Client: My target is a bacterial FeS cluster biogenesis domain-containing protein: MHIQFTDEAGKLLDGLMADSGRSVLRLEYDTDDCGCGVHGVPLMRLDDKTDPADMHVESDRYTVVMNGEQSLFFRKNMTVEVFKGAFRLKSDEGILNPVISVKQVKEKAEVL

My starting nanobody is: EVQLVESGGGLVQAGGSLRLSCVASGITGLEYTYAWYRQPPGNERDWVATINEFGTFYADSVKGRFTVSRDNAKNTLYLQMNSLEPEDTATYYCWDQLRNIWGQGTLVTVSS

Predicted complex (target, then binder):
């Protein structure tokens, strides 16, 4: 699994990391809106640490981690780009998430 | 306490070469993701190169000219810069992404 970042996405993320002091990117599959595991959206979020159980995703710029059990909701080759001031997650098979807001990337994971 | 110190910058003519070093202290071994960034005079900090467990990655502007490497026995990250151009003039920084720590930078000036 490989994820790359456009120059514009990298510049925006570099700024967000400097502002927050968090420098790890976490890929998540968010099901909050639908209440079921199959009707969610792929997201990314800043984190300040990795965990031993994390799956590491090959990346050209950042440490990117995820829960390996969620890997089926992502694709083998992905690109993060910027569209109208938000992030867009694409794959070689299509758009996985057309809008990941800057606010959402900066939010910490919710406590269950 | 973890510190990063860059060295090897200086004045060089276009077409020349330099090798930058980044020595990490206060840690054992270089882990995960390390990167080189540069800040041209009066401009934002730009990504140059990354080294991680998956390999090495480069900005398009430096591909084929720059090589990032590491020597874990010396806790040292390197940037070999060949075929230097005036546009490569910048302060070069190394980044420990996991700890979110930057060095103080080393100035590279490429004259025509």
């Amino acid at each position: 699994m490989h994820i790359q970042f456009t120059d514009e996405a990298g510049k925006l993320l570099d700024g967000l990391m400097a502002d927050s002091g968090r420098s790890v990117l976490r890929l998540e599959y968010d099901t909050d809106d639908c209440g079921c595991g199959v009707h969610g959206v792929p997201l990314m979020r800043l984190d300040d640490k990795t965990d031993p159980a994390d799956m590491h995703v090959e990346s050209d710029r950042y440490t990117v981690v995820m829960n390996g059990e969620q890997s089926l909701f992502f694709r083998k080759n992905m690109t993060v780009e910027v569209f109208k001031g938000a992030f867009r997650l694409k794959s070689d098979e299509g758009i996985l998430n057309p809008v990941i807001s800057v606010k959402q990337v900066k939010e910490k994971a919710e406590v269950l | 306490e973890v510190q990063l110190v860059e060295s090897g910058g200086g004045l060089v003519q276009a077409g020349g070469s330099l090798r930058l070093s980044c020595v990490a202290s206060g840690i054992t071994g270089l882990e995960y993701t390390y990167a080189w960034y540069r800040q041209p005079p009066g401009n934002e900090r730009d990504w140059v190169a990354t080294i991680n467990e998956f390999g090495t990655f480069y900005a398009d502007s430096v591909k084929g000219r720059f090589t990032v490497s590491r020597d874990n026995a010396k806790n040292t990250l390197y940037l070999q810069m060949n075929s230097l151009e005036p546009e490569d003039t910048a302060t070069y920084y190394c980044w420990d992404q996991l700890r979110n720590i930057w060095g103080q930078g080393t100035l590279v000036t490429v004259s025509s």

Where do they meet?

Consultant: Mainly along target residues H56 to T63, a stretch of strand and loop containing the acidic E58 and D60. Numbering is sequential along each chain, not an antibody scheme. The binder's CDR2 lies against target V57 to D60, CDR1 touches H56 and T63, and CDR3 reaches M17, G21, S23, Y62 and T63. The framework meets target K11, D14 and R61. Every structure here, and every gain, loss or lack of change, is computed rather than measured.

Client: Each round builds on the best design so far, the incumbent. What does F54R in CDR2 do?

Consultant: It is predicted to destabilize the complex greatly. Binder F54 rests against target V57 and E58, while the arginine variant has no reliable placement. A positive charge near E58 apparently cannot replace a ring lying on the strand.

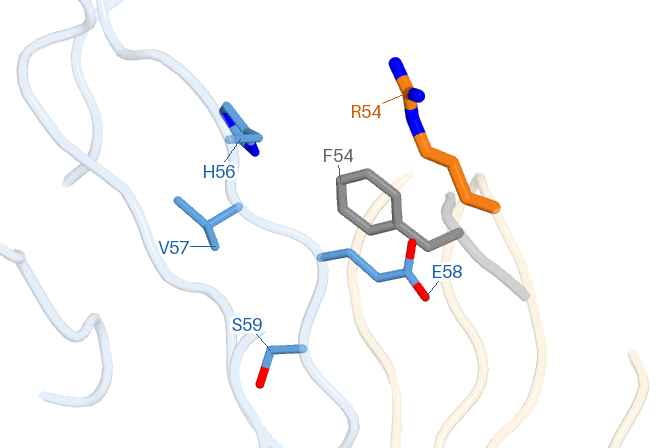
F54R overlaid on the earlier pose, with the old side chain gray, the new one orange and target H56 to S59 blue. The close-ups each come from a single predicted structure, whose polar contacts are dashed; the text goes by what most predictions agree on, which may be fewer bonds.

Client: What about T33L/L98N, in CDR1 and CDR3?

Consultant: The pair is predicted to be neutral, so the incumbent stays. Binder position 33 trades a hydrogen bond to target T63 for packing against Y62. N98 loses the leucine's faint touch on target S23 and T50, and binder Q97 stops packing against T63. These changes may roughly cancel.

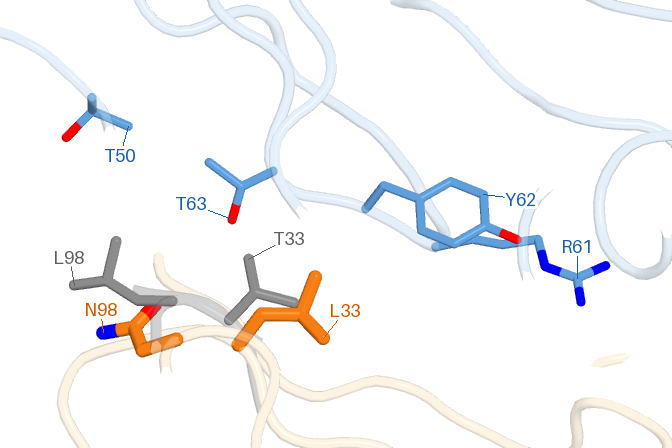
T33L/L98N with target T50, R61, Y62 and T63.

Client: And F57L/N100D?

Consultant: That is predicted to weaken binding sharply. In the incumbent, F57 leans on target D60, while N100 touches target S23 and hydrogen-bonds to the G21 backbone. The variant finds no convincing pose. It lacks both a ring and an amide donor, and either loss could matter.

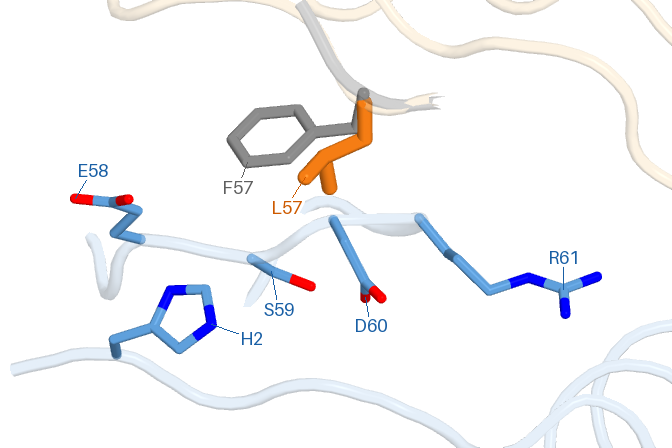
F57L overlaid on the earlier pose, near target E58 to R61.

Client: How does T50K/W95V fare?

Consultant: It is expected to reduce affinity greatly. Binder T50 hydrogen-bonds to the target's D60 backbone, and binder W95 spans target M17, S23 and Y62. No dependable arrangement emerges after the mutations. Lysine may be too long, or valine too small to cover that patch.

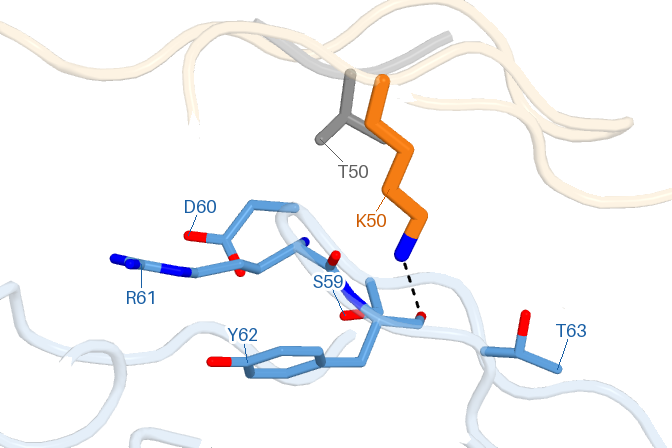
Binder T50K with target S59 to T63.

Client: What happens with Y32R/N100D?

Consultant: The combination is predicted to be strongly deleterious. It replaces the CDR1 ring resting on target H56 and the amide bonded to target G21 with charged groups. The resulting pose is too uncertain to show new contacts or assign blame.

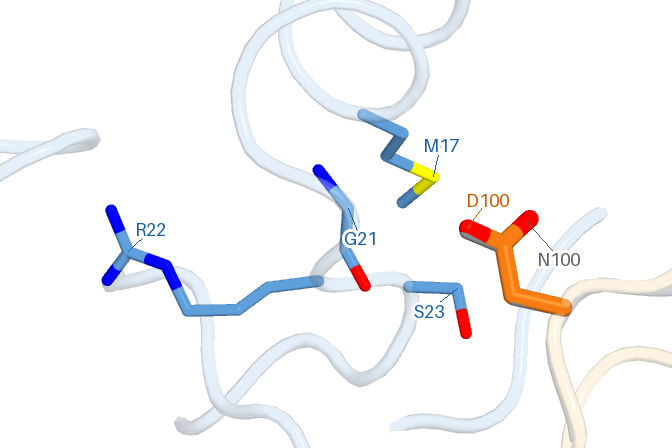
N100D overlaid on the earlier pose, near target M17 and G21 to S23.

Client: And N52L alone, in CDR2?

Consultant: It is predicted to diminish binding severely. Binder N52 hydrogen-bonds to the backbone of target S59. Leucine is similar in size, but its side chain cannot make that bond, which may explain why the variant has no settled position.

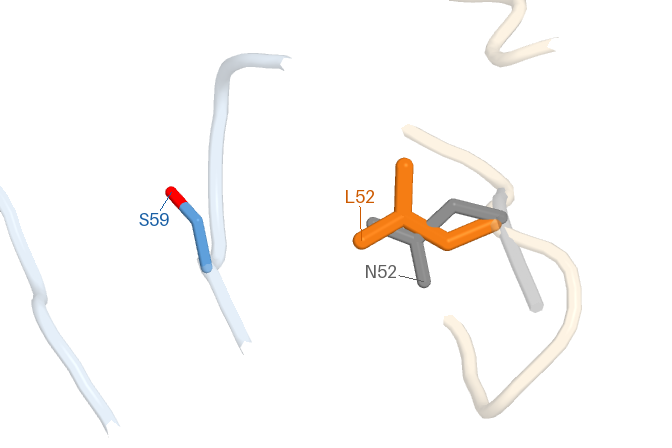
N52L overlaid on the earlier pose, beside target S59.

Client: What comes of E31Y/F57H?

Consultant: This pair is predicted to strengthen binding and becomes the incumbent. Binder H57 keeps the packing against target D60 and adds a hydrogen bond to the S59 backbone, though binder T50 loses its packing on D60. Position 31 in CDR1 makes no lasting contact before or after. The new bond could help, as could removing a negative charge near an acidic site, but neither mutation is isolated.

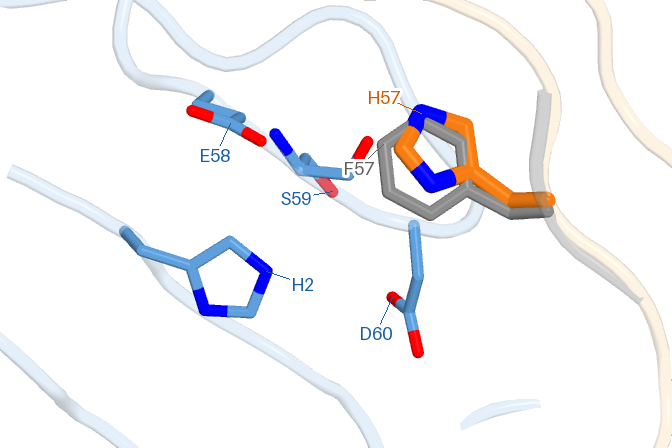
F57H with target H2, E58, S59 and D60.

Client: From there, what does H57Y do?

Consultant: It is expected to leave affinity about unchanged, so histidine stays. Tyrosine exchanges the bond to the target's S59 backbone for one to E58, and lies against S59 and D60. Binder T50 also regains bonding and packing with D60. The added contacts bring no clear advantage here.

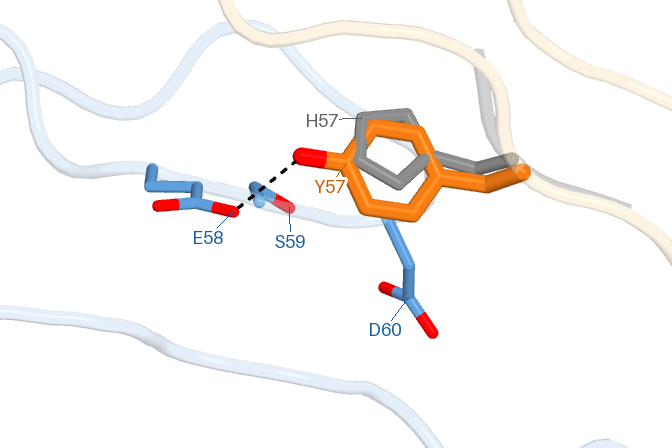
H57Y with target E58, S59 and D60.

Client: How about F54W/N100R?

Consultant: Together they are predicted to weaken binding. W54 covers target H56, V57 and E58, as the incumbent's phenylalanine does. R100 keeps contact with target S23 and adds packing and a backbone bond at G21. However, binder W95 comes away from target M17, S23 and Y62, so the extra bulk may cost more nearby than it gains locally.

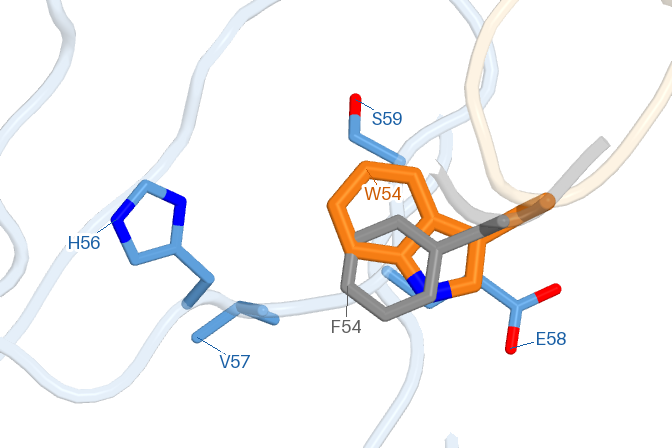
F54W with target H56 to S59.

Client: And Q97S in CDR3?

Consultant: It is predicted to stabilize the complex and is carried forward. Serine gives up glutamine's packing on target Y62 and T63, and a bond to the S23 backbone. It keeps its own backbone bond to S23 and the bond to the T63 backbone, and adds one to the T63 side chain. Binder T33 switches from bonding T63 to packing on Y62, binder T50 regains its D60 contacts, and H57 loses its bond to target S59. A shorter polar side chain may let the loops settle better.

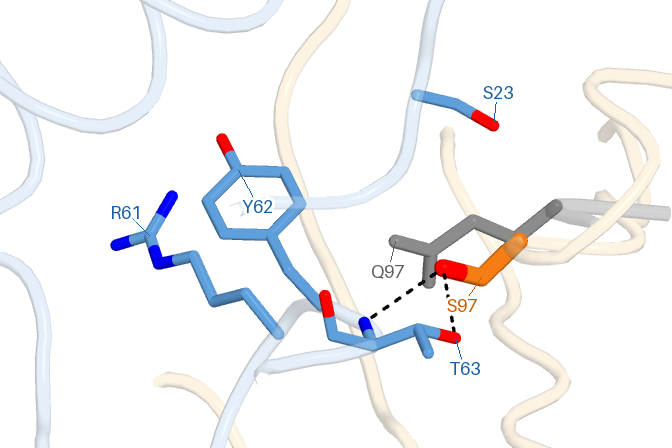
Q97S with target S23, R61, Y62 and T63.

Client: What does H57Y/L98I do on that background?

Consultant: It is expected to enhance affinity, giving a new incumbent. Where H57 only pressed against target D60, Y57 also touches S59 and hydrogen-bonds to E58. Binder L98 merely grazed the surface, whereas I98, branched nearer its backbone, sits against target T50 and T63. Binder Y32 regains contact with target H56. H57Y was neutral earlier, but that preceded Q97S, so the credit cannot go to L98I alone.

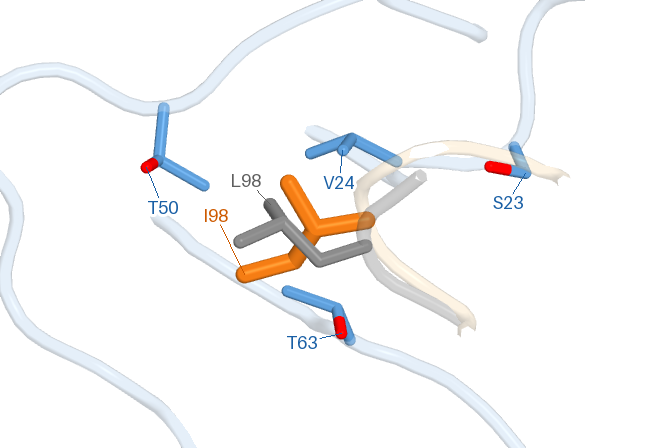
L98I with target S23, V24, T50 and T63.

Client: What about Y32K/E53D?

Consultant: That is predicted to destabilize the complex severely. Binder Y32 lies against target H56, which E53 only brushes, and the variant cannot be placed with confidence. Losing the ring seems the likelier cause, though the pairing leaves that open.

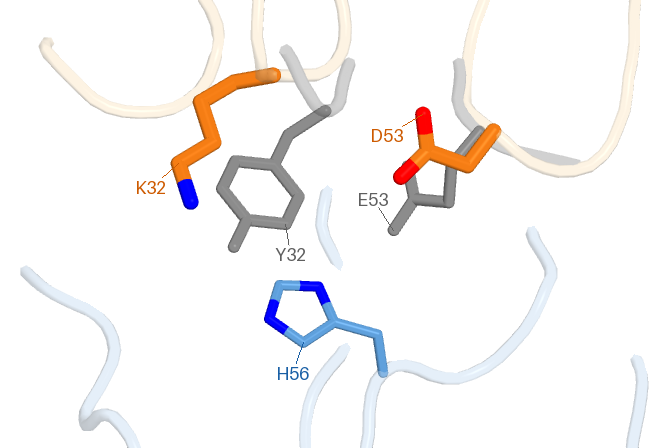
Y32K/E53D overlaid on the earlier pose, beside target H56.

Client: And F54V?

Consultant: Valine is predicted to diminish binding greatly. Binder F54 stretches across target H56, V57 and E58, and no trustworthy pose remains with the smaller residue. Alongside F54R, this suggests the strand needs a broad, flat partner, and hydrophobicity alone is insufficient.

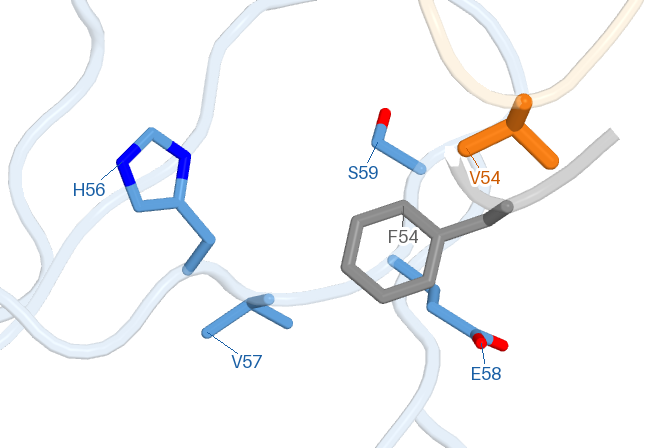
F54V with target H56 to S59.

Client: How does Y32F compare with the incumbent?

Consultant: It is predicted to be deleterious. The ring still meets target H56, but binder S97 loses its bond to the target's T63 backbone. The tyrosine hydroxyl seems to matter, although its own contacts do not show why.

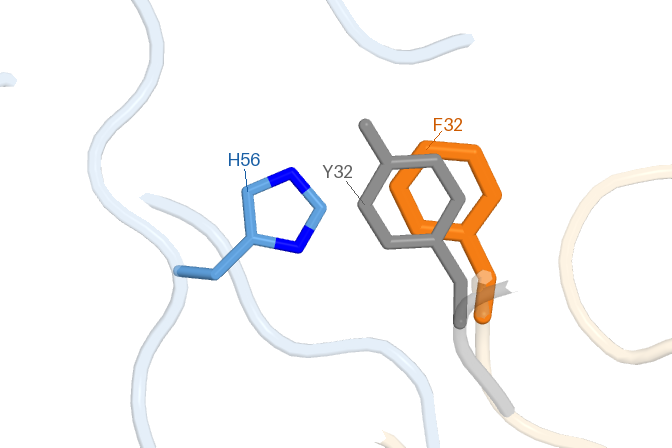
Y32F with target H56.

Client: What of T33I/T50N in the binder?

Consultant: These mutations are expected to reduce affinity sharply. Position 33 moves its packing from target Y62 to T63, and N50 keeps the bond to the target's D60 backbone but loses threonine's packing there. Elsewhere, binder Y32 leaves target H56, I98 leaves target T50, and S97 loses its T63 backbone bond. One or both larger residues may disturb how the loops sit.

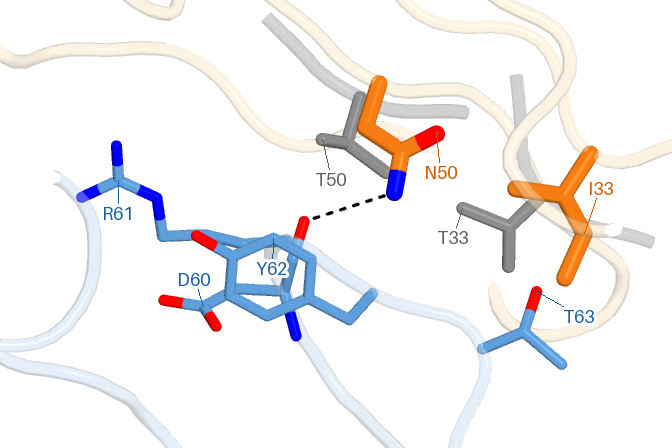
Binder T33I/T50N with target D60 to T63.

Client: And Y32S?

Consultant: It is predicted to weaken binding greatly. Serine makes no stable contact where tyrosine met target H56. The binder shifts, and its S97 again loses the bond to the target's T63 backbone. A hydroxyl without the ring appears inadequate.

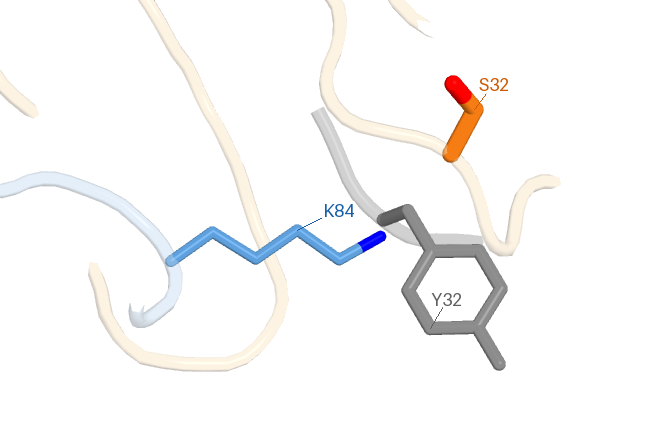
Y32S near target K84, with the old binder overlaid on the new pose.

Client: What does Y57H/N100Y give?

Consultant: A variant predicted to be strongly deleterious. Binder Y57 engaged target E58 to D60, and N100 engaged G21 and S23, but neither replacement holds a contact. The binder moves, separating S97 from the target's T63 backbone and I98 from target T50. Histidine was tolerated at 57 earlier, which casts suspicion on the bulky Y100 without isolating it.

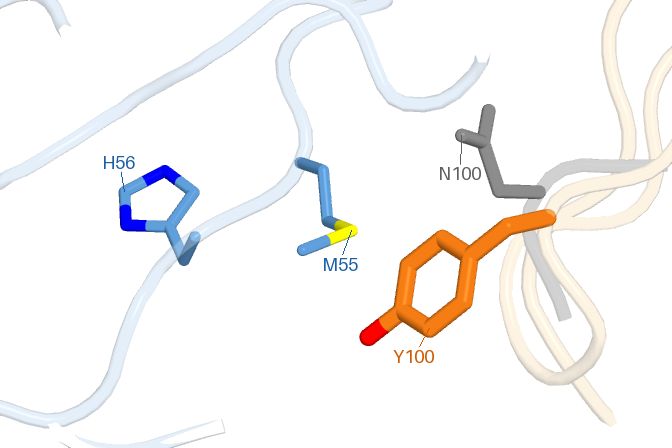
N100Y near target M55 and H56, with the old binder overlaid on the new pose.

Client: And E53W/N100D?

Consultant: The pair is predicted to destabilize the complex greatly. Binder E53 only skims target H56, while N100 touches S23 and bonds to the G21 backbone. The variant has no credible pose. Aspartate cannot donate a side-chain hydrogen bond, which could explain why every round containing N100D fares badly, but it always comes with another mutation.

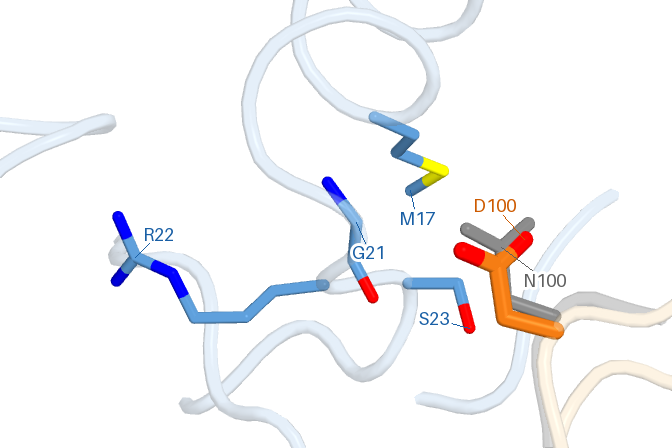
N100D overlaid on the earlier pose, beside target M17 and G21 to S23.

Client: Which design comes out best overall?

Consultant: The one carrying E31Y/F57Y/Q97S/L98I, a combination predicted to boost binding greatly over the start, with a confidently modelled interface: EVQLVESGGGLVQAGGSLRLSCVASGITGLYYTYAWYRQPPGNERDWVATINEFGTYYADSVKGRFTVSRDNAKNTLYLQMNSLEPEDTATYYCWDSIRNIWGQGTLVTVSS

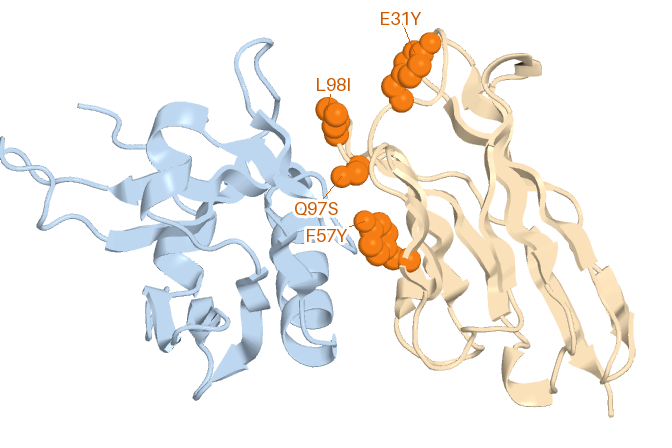
The final complex, with the target pale blue, the binder pale orange and side chains that differ from the start as orange spheres.

Client: So what does this target want from a binder?

Consultant: The predictions favor aromatic rings along target H56 to D60: tyrosine at binder 32 against H56, phenylalanine at 54 across the strand, and a hydrogen-bonding ring at 57, either tyrosine or histidine.

They also favor compact polar side chains that reach the target's backbone: binder T50 to D60, N52 to S59, S97 to T63 and N100 to G21. Around these, binder W95 covers target M17, S23 and Y62, T33 meets Y62, and I98 rests on target T50 and T63. Framework Y37 and W47 contact target D14 and R61. Binder Y31 is retained, but has no demonstrated role.

They argue against replacing binder Y32, even with phenylalanine, putting valine or arginine at 54, or swapping N52 for leucine. Charge or bulk at 100, larger residues at binder 50 and a small one at 95 also look unfavorable, though that evidence comes only from paired mutations. Judge any new contact by what happens across the whole interface, since a local gain can come with a loss elsewhere.